# Fitting a nanobody to a cystatin domain

Our target is a bacterial cystatin domain-containing protein.

Here is its sequence: MSTKEATKPHVVGGWSAYHKLTPEDQKVFNEAMKGFVGVKYTPQSVSTQVVAGMNYRFKCIASMPPSEVEWEAIVEIFRPLNGAPYITGIIRL

And here is our starting nanobody, numbered sequentially along the chain: EVQLVESGGGLVQPGRSLTLSCAASGFTVGYSVMTWYRQAPGKQRELVAFIIVRYINYADSVKGRFTISRDNAKNSIYLQMNSLRPEDTALYYCAAKELETRPGDEAYTYWGQGTQVTVSS

Here is the predicted structure of the unmutated complex.
């Protein structure tokens, strides 16, 4: 029997801890970033949030070859239940 | 000093076509969420189409008739409107939101002034 506390909506689809990309995570990133030019983002880890679909936050090393300069960024991507994933934001750290 | 300047509106007969343009300055369209909205008198603003990198989405009411596109070299987006109907009459706005932000910064939406499209016989 659930309590009222157990049925209270508060955080729907909390964010996971950052973890190593699965092959599926890598496919989502690759599809969403396809055609993006300029900065190269190399994902290092990912956090996910279940919604009607999936929200992703990829911690990336960003670079602009041939420059040696690197910086960190979080690339945010949404994958709808039915449709291709796409970029929703980039946070430069 | 971000600017979005819409153009290409006008008075046209039903069934005809128009191409709207939105030229951006102070802002890179290829690194932004670019959206066309429209608002008819006495009605709420409604989304027409948006483009994010290569992802494109349309409102159901315009799907198959309107096409959004982007020209990164001209830093502009376009709305090709075919098979225009009287109910497409509205002030059409271009809007932009940059994808990249820094922690603690708010993501702003920038708006153009709009270009009037009137479809009547």
């Amino acid at each position: 029997m659930s309590t009222k506390e157990a049925t209270k909506p508060h955080v729907v689809g909390g964010w996971s801890a950052y973890h190593k990309l699965t092959p599926e995570d890598q496919k989502v990133f690759n599809e969403a970033m396809k055609g993006f030019v300029g900065v190269k983002y190399t994902p290092q880890s990912v956090s996910t949030q279940v919604v009607a679909g999936m929200n992703y936050r990829f911690k990336c090393i960003a670079s602009m070859p041939p420059s040696e300069v690197e910086w960190e960024a979080i690339v945010e991507i949404f994958r709808p239940l039915n449709g291709a994933p796409y970029i929703t934001g980039i946070i430069r750290l | 000093e971000v600017q979005l300047v819409e153009s290409g509106g006008g008075l046209v007969q039903p069934g005809r076509s128009l191409t709207l343009s939105c030229a951006a300055s102070g802002f890179t369209v290829g690194y932004s969420v670019m959206t066309w909205y429209r608002q008819a008198p006495g009605k709420q603003r409604e989304l027409v189409a948006f483009i994010i990198v290569r992802y494109i989405n349309y409102a159901d009411s315009v799907k198959g008739r309107f096409t959004i596109s982007r020209d990164n070299a001209k830093n502009s987006i376009y709305l090709q409107m075919n098979s225009l109907r009287p109910e497409d009459t509205a002030l059409y706005y271009c809007a932009a939101k940059e994808l990249e932000t820094r922690p603690g910064d708010e993501a702003y939406t920038y708006w153009g002034q709009g270009t009037q499209v009137t479809v009547s016989s």

Every structure and binding effect we discuss is computed rather than measured.

## CDR2 and the neighbouring loops

We begin with two mutations in the binder's CDR2, valine 53 to tyrosine and tyrosine 55 to valine. Val53 rests on the target's loop residues Gly35 and Phe36, and Tyr55 on its strand residue Tyr86. Bearing these mutations, the binder is predicted to bind far less strongly, so the starting design remains the parent, our best so far. No reliable pose emerges. Perhaps tyrosine crowds the loop, or valine falls short of Tyr86.

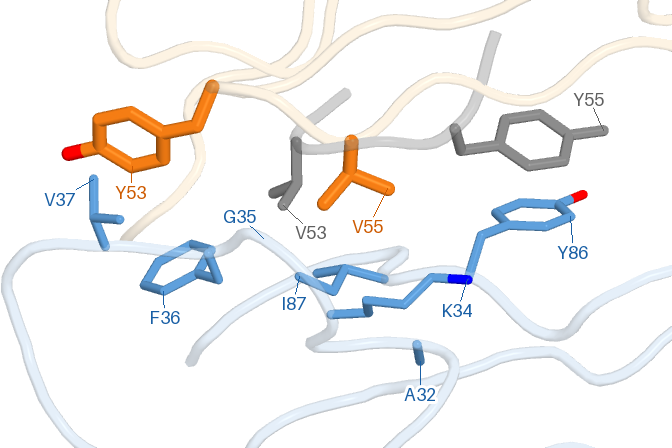
Valine 53 to tyrosine and tyrosine 55 to valine, with old side chains gray, new ones orange, and target residues, including Gly35, Phe36 and Tyr86, blue. Each close-up shows one of several predicted models, with close polar atoms joined by dashes; some don't hold up in repeat predictions, and the text doesn't count them.

Next come tyrosine 55 to histidine and, in CDR3, glutamate 100 to arginine. Tyr55 touches the target's Tyr86, while Glu100 lies against its Ile90 and Arg92. Carrying both, the binder is expected to bind far worse than the parent. Its placement is uncertain. Repulsion between the new arginine and target Arg92 is plausible, but this round cannot separate the mutations.

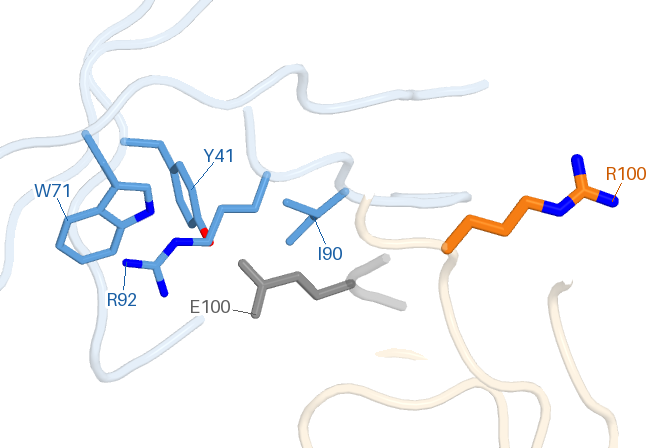
Glutamate 100 to arginine, laid onto the parent's pose near target Ile90 and Arg92.

Now take serine 32 to alanine, at a CDR1 position with no lasting target contact. In the prediction, this variant roughly matches the parent, which we keep. Alanine finds no steady partner either, which may explain the indifference, although binder Arg54 loses its contact with target Lys34.

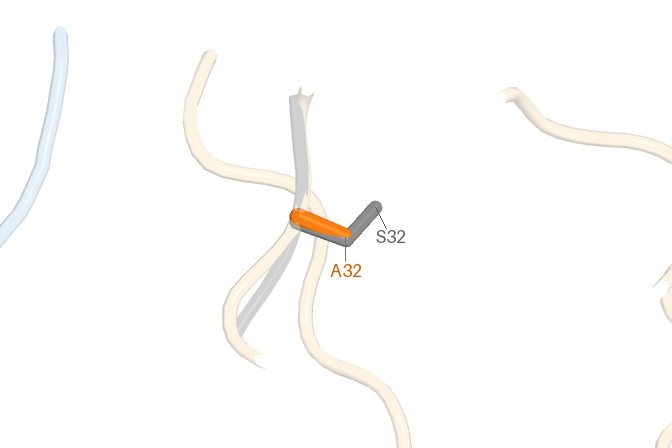
Serine 32 to alanine, with no target residue close enough to draw.

## Around the target's strand residues

What about glutamate 100 to aspartate? This keeps the charge beside the target's Ile90 and Arg92 and removes one methylene group. Owing to this mutation, the modeled complex weakens. We have no dependable structure, but charge alone seems insufficient, and glutamate's reach may matter.

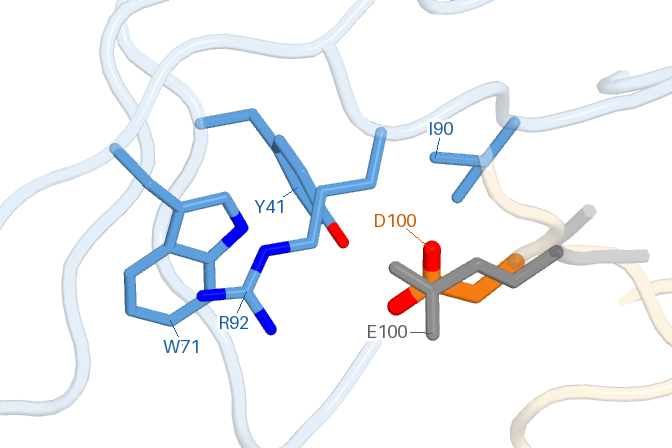
Glutamate 100 to aspartate, beside target Tyr41, Trp71, Ile90 and Arg92.

At the same spot, against target Ile90 and Arg92, the next mutation is glutamate 100 to tryptophan. What we model here is a large, neutral ring system, and it appears to impair binding severely. The binder cannot be placed with confidence. A rigid indole may be a poor substitute for a flexible acid next to arginine.

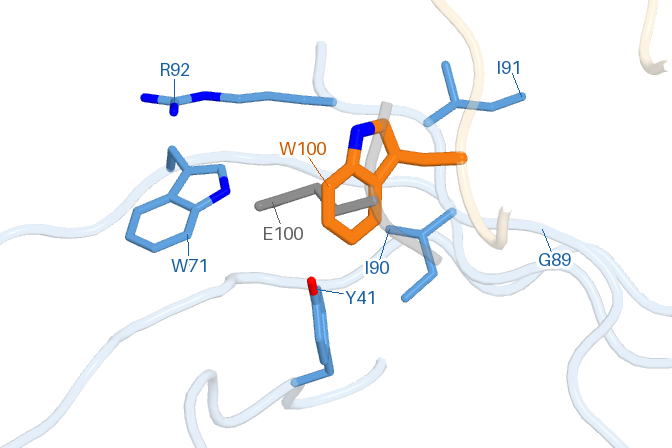
Glutamate 100 to tryptophan, among target Tyr41, Trp71, Ile90 and Arg92.

This round pairs isoleucine 52 to tyrosine with leucine 99 to aspartate. Binder Ile52 touches the target's Tyr86 and Ile87. Leu99 also touches Ile87, and shares a backbone hydrogen bond with target Ile90. When the pair is modeled, the complex is greatly destabilized. Without a trustworthy pose, we can only suspect crowding at 52, or the cost of putting a charge against hydrophobic Ile87.

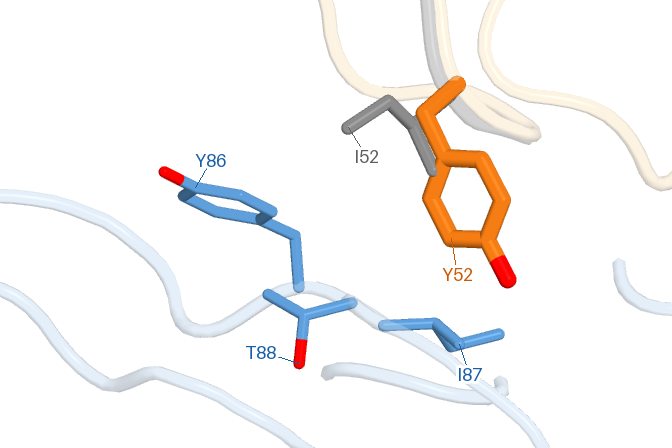
Isoleucine 52 to tyrosine, overlaid on the parent's pose by target Tyr86, Ile87 and Thr88.

Now consider tyrosine 31 to methionine with glutamate 100 to tyrosine. In CDR1, Tyr31 leans on target Phe36 and hydrogen bonds to the backbone of Val37, while Glu100 meets target Ile90 and Arg92. Bearing these mutations, the binder is predicted to bind less strongly. Its geometry is unresolved. Methionine lacks the ring and hydroxyl, and tyrosine lacks the charge, so either could contribute.

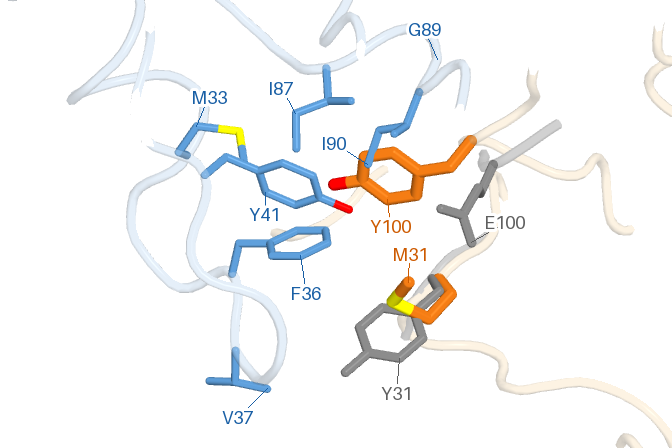
Tyrosine 31 to methionine and glutamate 100 to tyrosine, on the parent's pose near target Phe36, Val37 and Ile90.

Next are glutamate 100 to glycine and arginine 102 to lysine. Both binder residues neighbour target Arg92, Glu100 touching it and Arg102 bringing a like charge close. Carrying this pair, the binder is expected to bind much worse than the parent, and no clear pose results. Lysine keeps the positive charge while glycine removes the acid that may offset it. Glycine could also loosen the loop.

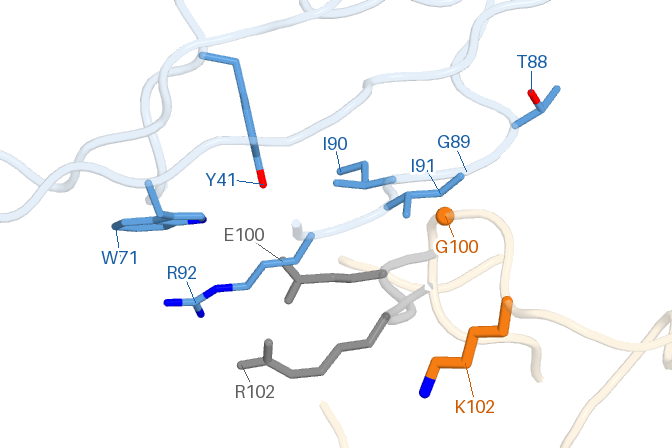
Glutamate 100 to glycine and arginine 102 to lysine, on the parent's pose beside target Ile90, Ile91 and Arg92.

## The surface around target Tyr86 and Ile87

Here we combine tyrosine 55 to histidine with alanine 107 to proline. Tyr55 sits against target Tyr86, and Ala107, in CDR3, has no stable contact. Set against the parent, this variant outperforms it in the prediction and becomes the new parent.

His55 still meets Tyr86, and Pro107 makes no steady contact, so their contacts don't explain the gain. A smaller ring may fit better, or proline may stiffen CDR3. Seeing histidine accommodated here does point suspicion at Arg100 in the second round.

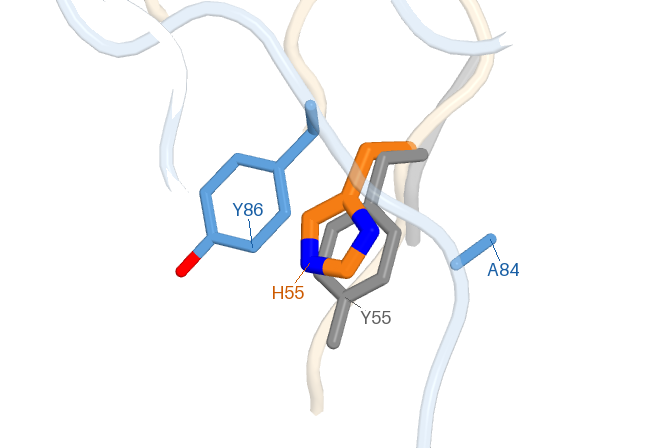
Tyrosine 55 to histidine, next to target Ala84 and Tyr86.

On this parent come leucine 99 to histidine and threonine 101 to tyrosine. Leu99 touches target Ile87, Gly89 and Ile90. Both binder residues form backbone hydrogen bonds with Ile90, and Thr101 also with target Arg92. Owing to the pair, the computed complex weakens sharply. No convincing arrangement appears, but either ring might disturb this close backbone pairing.

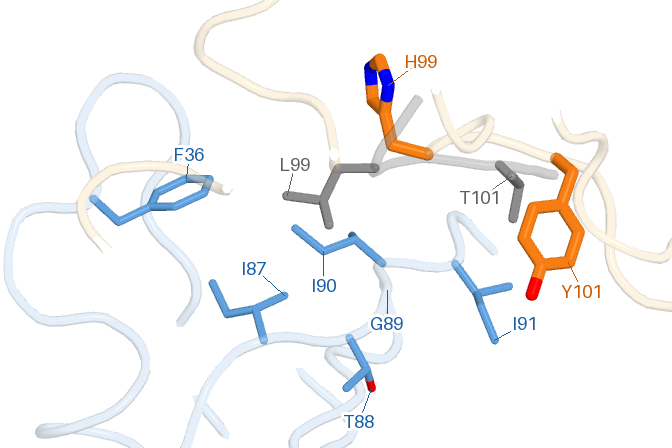
Leucine 99 to histidine and threonine 101 to tyrosine, near target Ile87, Gly89 and Ile90.

Now tyrosine 31 to methionine joins isoleucine 52 to tyrosine. In this parent, Tyr31 touches target Val37 and bonds to its backbone, while Ile52 rests on target Ile87. When these are modeled, the complex is strongly destabilized, leaving its contacts unknown. Each mutation has now appeared in two unfavourable pairs, though never alone. A lost hydrogen bond and excess bulk both remain candidates.

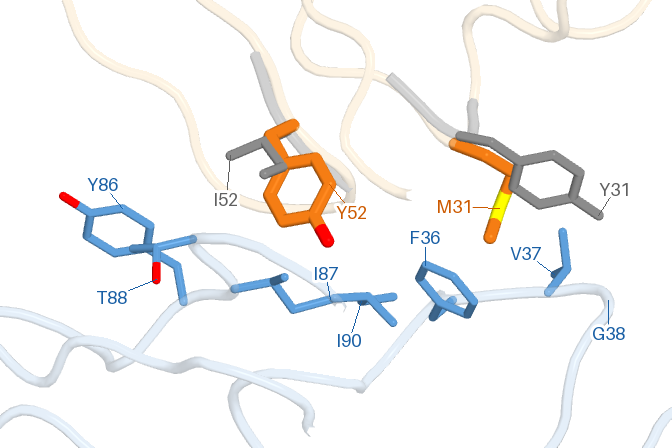
Tyrosine 31 to methionine and isoleucine 52 to tyrosine, on the parent's pose near target Val37, Tyr86 and Ile87.

Take arginine 54 to serine with histidine 55 to glutamate. Arg54 now forms a salt bridge with the target's Glu31, hydrogen bonds to the backbone of its Glu31 and Lys34, and touches Lys34 and Gly35. His55 meets target Tyr86. Bearing these mutations, the binder is predicted to bind far less strongly. The pose is unsettled, but serine cannot supply the salt bridge and glutamate has no ring, so either loss may matter.

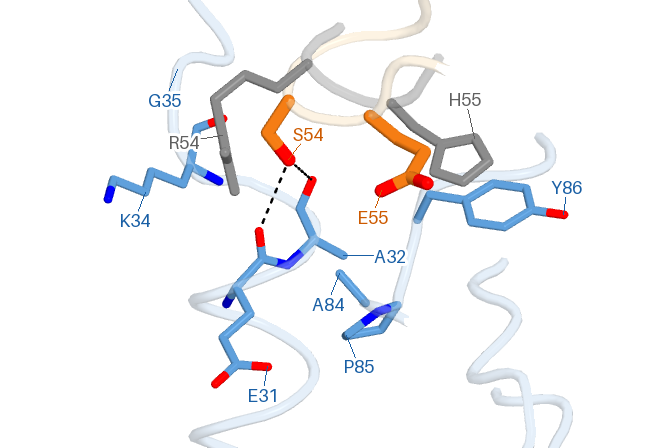
Arginine 54 to serine and histidine 55 to glutamate, with target Glu31, Lys34, Gly35 and Tyr86.

Next is leucine 99 to serine, where the binder covers target Ile87, Gly89 and Ile90. Carrying this single mutation, it is expected to bind far worse than the parent. We get no reliable structure, but a small polar side chain probably leaves that hydrophobic patch uncovered.

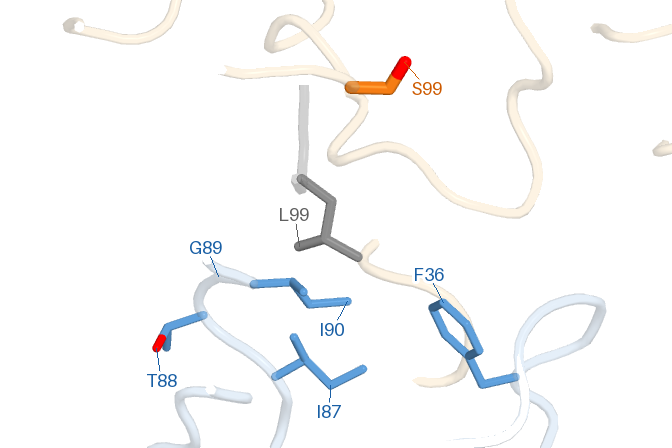
Leucine 99 to serine, laid onto the parent's pose by target Phe36, Ile87 and Ile90.

We return to CDR2 for arginine 54 to asparagine and histidine 55 to arginine. The old residues reach the target's Glu31, Lys34 and Gly35, and its Tyr86, respectively. In the computed comparison, this variant underperforms the parent. Its placement is doubtful, but an arginine one position along apparently cannot make up for what the original pair provides.

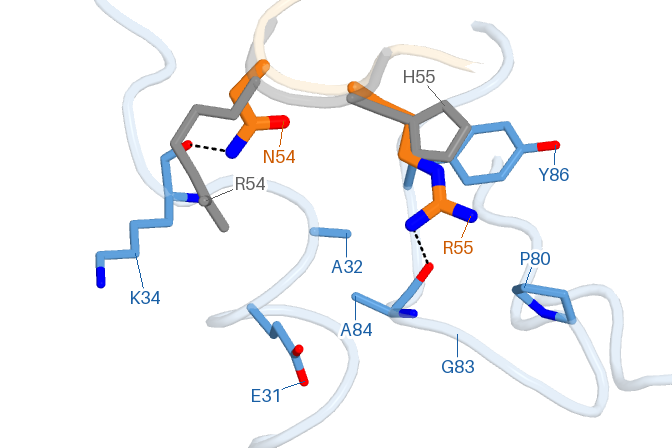
Arginine 54 to asparagine and histidine 55 to arginine, near target Glu31, Lys34 and Tyr86.

What about isoleucine 52 to valine? This trims one carbon from a side chain touching target Ile87. Owing to this mutation, the modeled complex strengthens, and we have a new parent. Val52 contacts target Tyr86 instead. Staying branched and hydrophobic while shrinking may let CDR2 settle more comfortably, which would fit the poor showing of both pairs containing Tyr52.

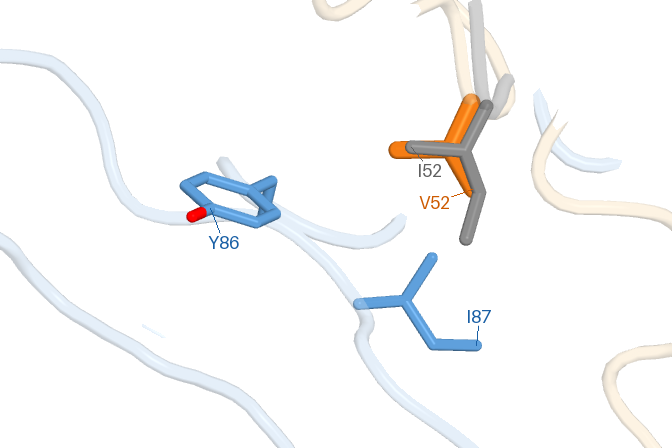
Isoleucine 52 to valine, beside target Tyr86 and Ile87.

## CDR3 along the target's C-terminal stretch

This round brings glycine 30 to glutamine and proline 103 to arginine. Gly30, in CDR1, has no persistent contact, while Pro103 lies against target Ile91, Arg92 and Leu93. Modeled together, they appear to enhance binding, and both enter the parent.

Gln30 only grazes target Val37. Arg103 touches Leu93 and adds a backbone hydrogen bond with Arg92. Unlike proline, arginine has a backbone NH and freedom to extend, so it may lengthen the pairing with the target strand. Still, neither mutation is tested alone.

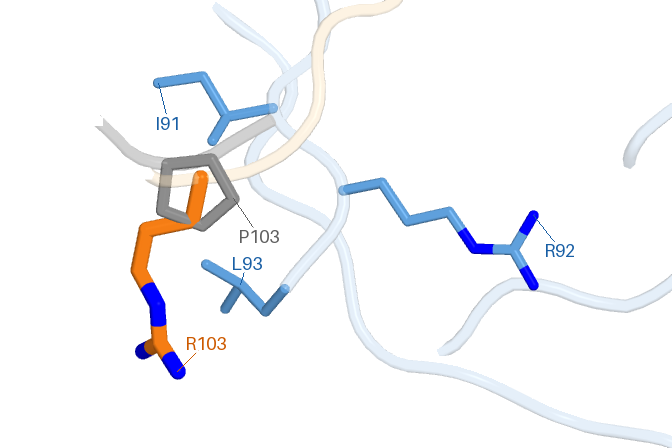
Proline 103 to arginine, alongside target Ile91, Arg92 and Leu93.

Next come phenylalanine 50 to leucine and lysine 97 to arginine. Phe50, in CDR2, touches target Tyr86, and Lys97 hydrogen bonds to the backbone of target Thr88. When they are modeled, the complex is essentially unaffected, and the parent stays. Arg97 keeps the hydrogen bond. Binder positions 50 and 52 both lose their hold on Tyr86, while Val53 gains a contact with target Ile87, perhaps compensating.

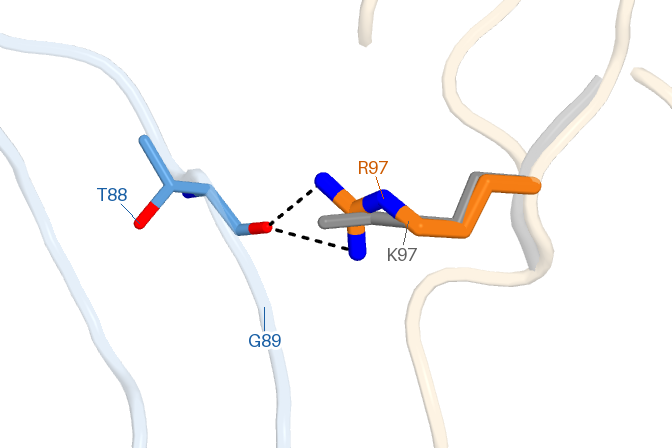
Lysine 97 to arginine, by target Thr88 and Gly89.

Now consider leucine 99 to tyrosine. Leu99 sits on target Ile87 and pairs its backbone with Ile90. Bearing tyrosine, the binder is predicted to bind far less strongly, so leucine stays. Locally, Tyr99 keeps both interactions and adds packing against target Phe36 and Ile90. But binder Tyr31 loses Phe36 and its hydrogen bond to Val37, and binder Arg54 loses Lys34. The larger ring seems to gain its contacts by displacing the other loops.

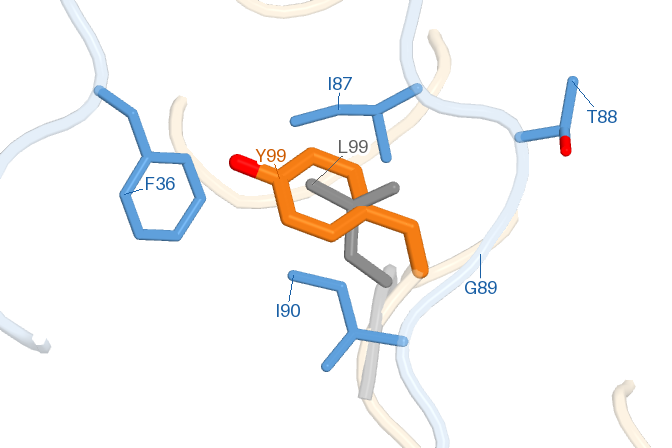
Leucine 99 to tyrosine, among target Phe36, Ile87 and Ile90.

## The whole interface

Our best design carries tyrosine 55 to histidine, alanine 107 to proline, isoleucine 52 to valine, glycine 30 to glutamine and proline 103 to arginine. It is predicted to bind far better than the start, with moderate confidence in the modeled interface.

Here is its sequence: EVQLVESGGGLVQPGRSLTLSCAASGFTVQYSVMTWYRQAPGKQRELVAFIVVRHINYADSVKGRFTISRDNAKNSIYLQMNSLRPEDTALYYCAAKELETRRGDEPYTYWGQGTQVTVSS

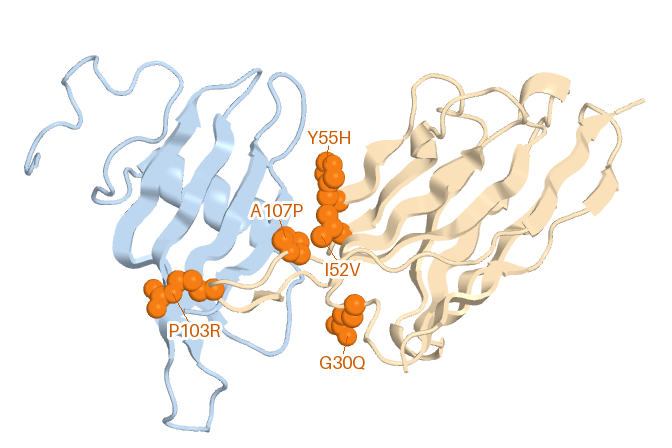
The final complex, with the target pale blue, the binder pale orange, and side chains that differ from the start as orange spheres.

So what does this target want? First, the predictions favor a CDR3 that pairs its backbone with target Ile90 and Arg92, through binder positions 99, 101 and 103. Position 99 suits a medium hydrophobic side chain, leucine, against target Ile87. Position 100 suits glutamate, with even aspartate falling short. Threonine stays at 101, while Arg103 and Pro107 are each supported only as part of a pair.

Second, they favor a compact CDR2 surface against target Tyr86, with small, hydrophobic Val52 and a ring such as histidine at 55. Binder positions 50 and 97 appear to tolerate conservative changes made together.

Third, they favor holding the target's loop from Lys34 to Val37, using the binder's aromatic, hydrogen-bonding Tyr31, compact Val53 and long, basic Arg54.

They argue against shortening the binder's Glu100 or removing its charge, against polar or bulky replacements at 99 and, less certainly, against large rings at 52 and 53. They also disfavor adding contacts at one position when the neighbouring loops lose theirs in return.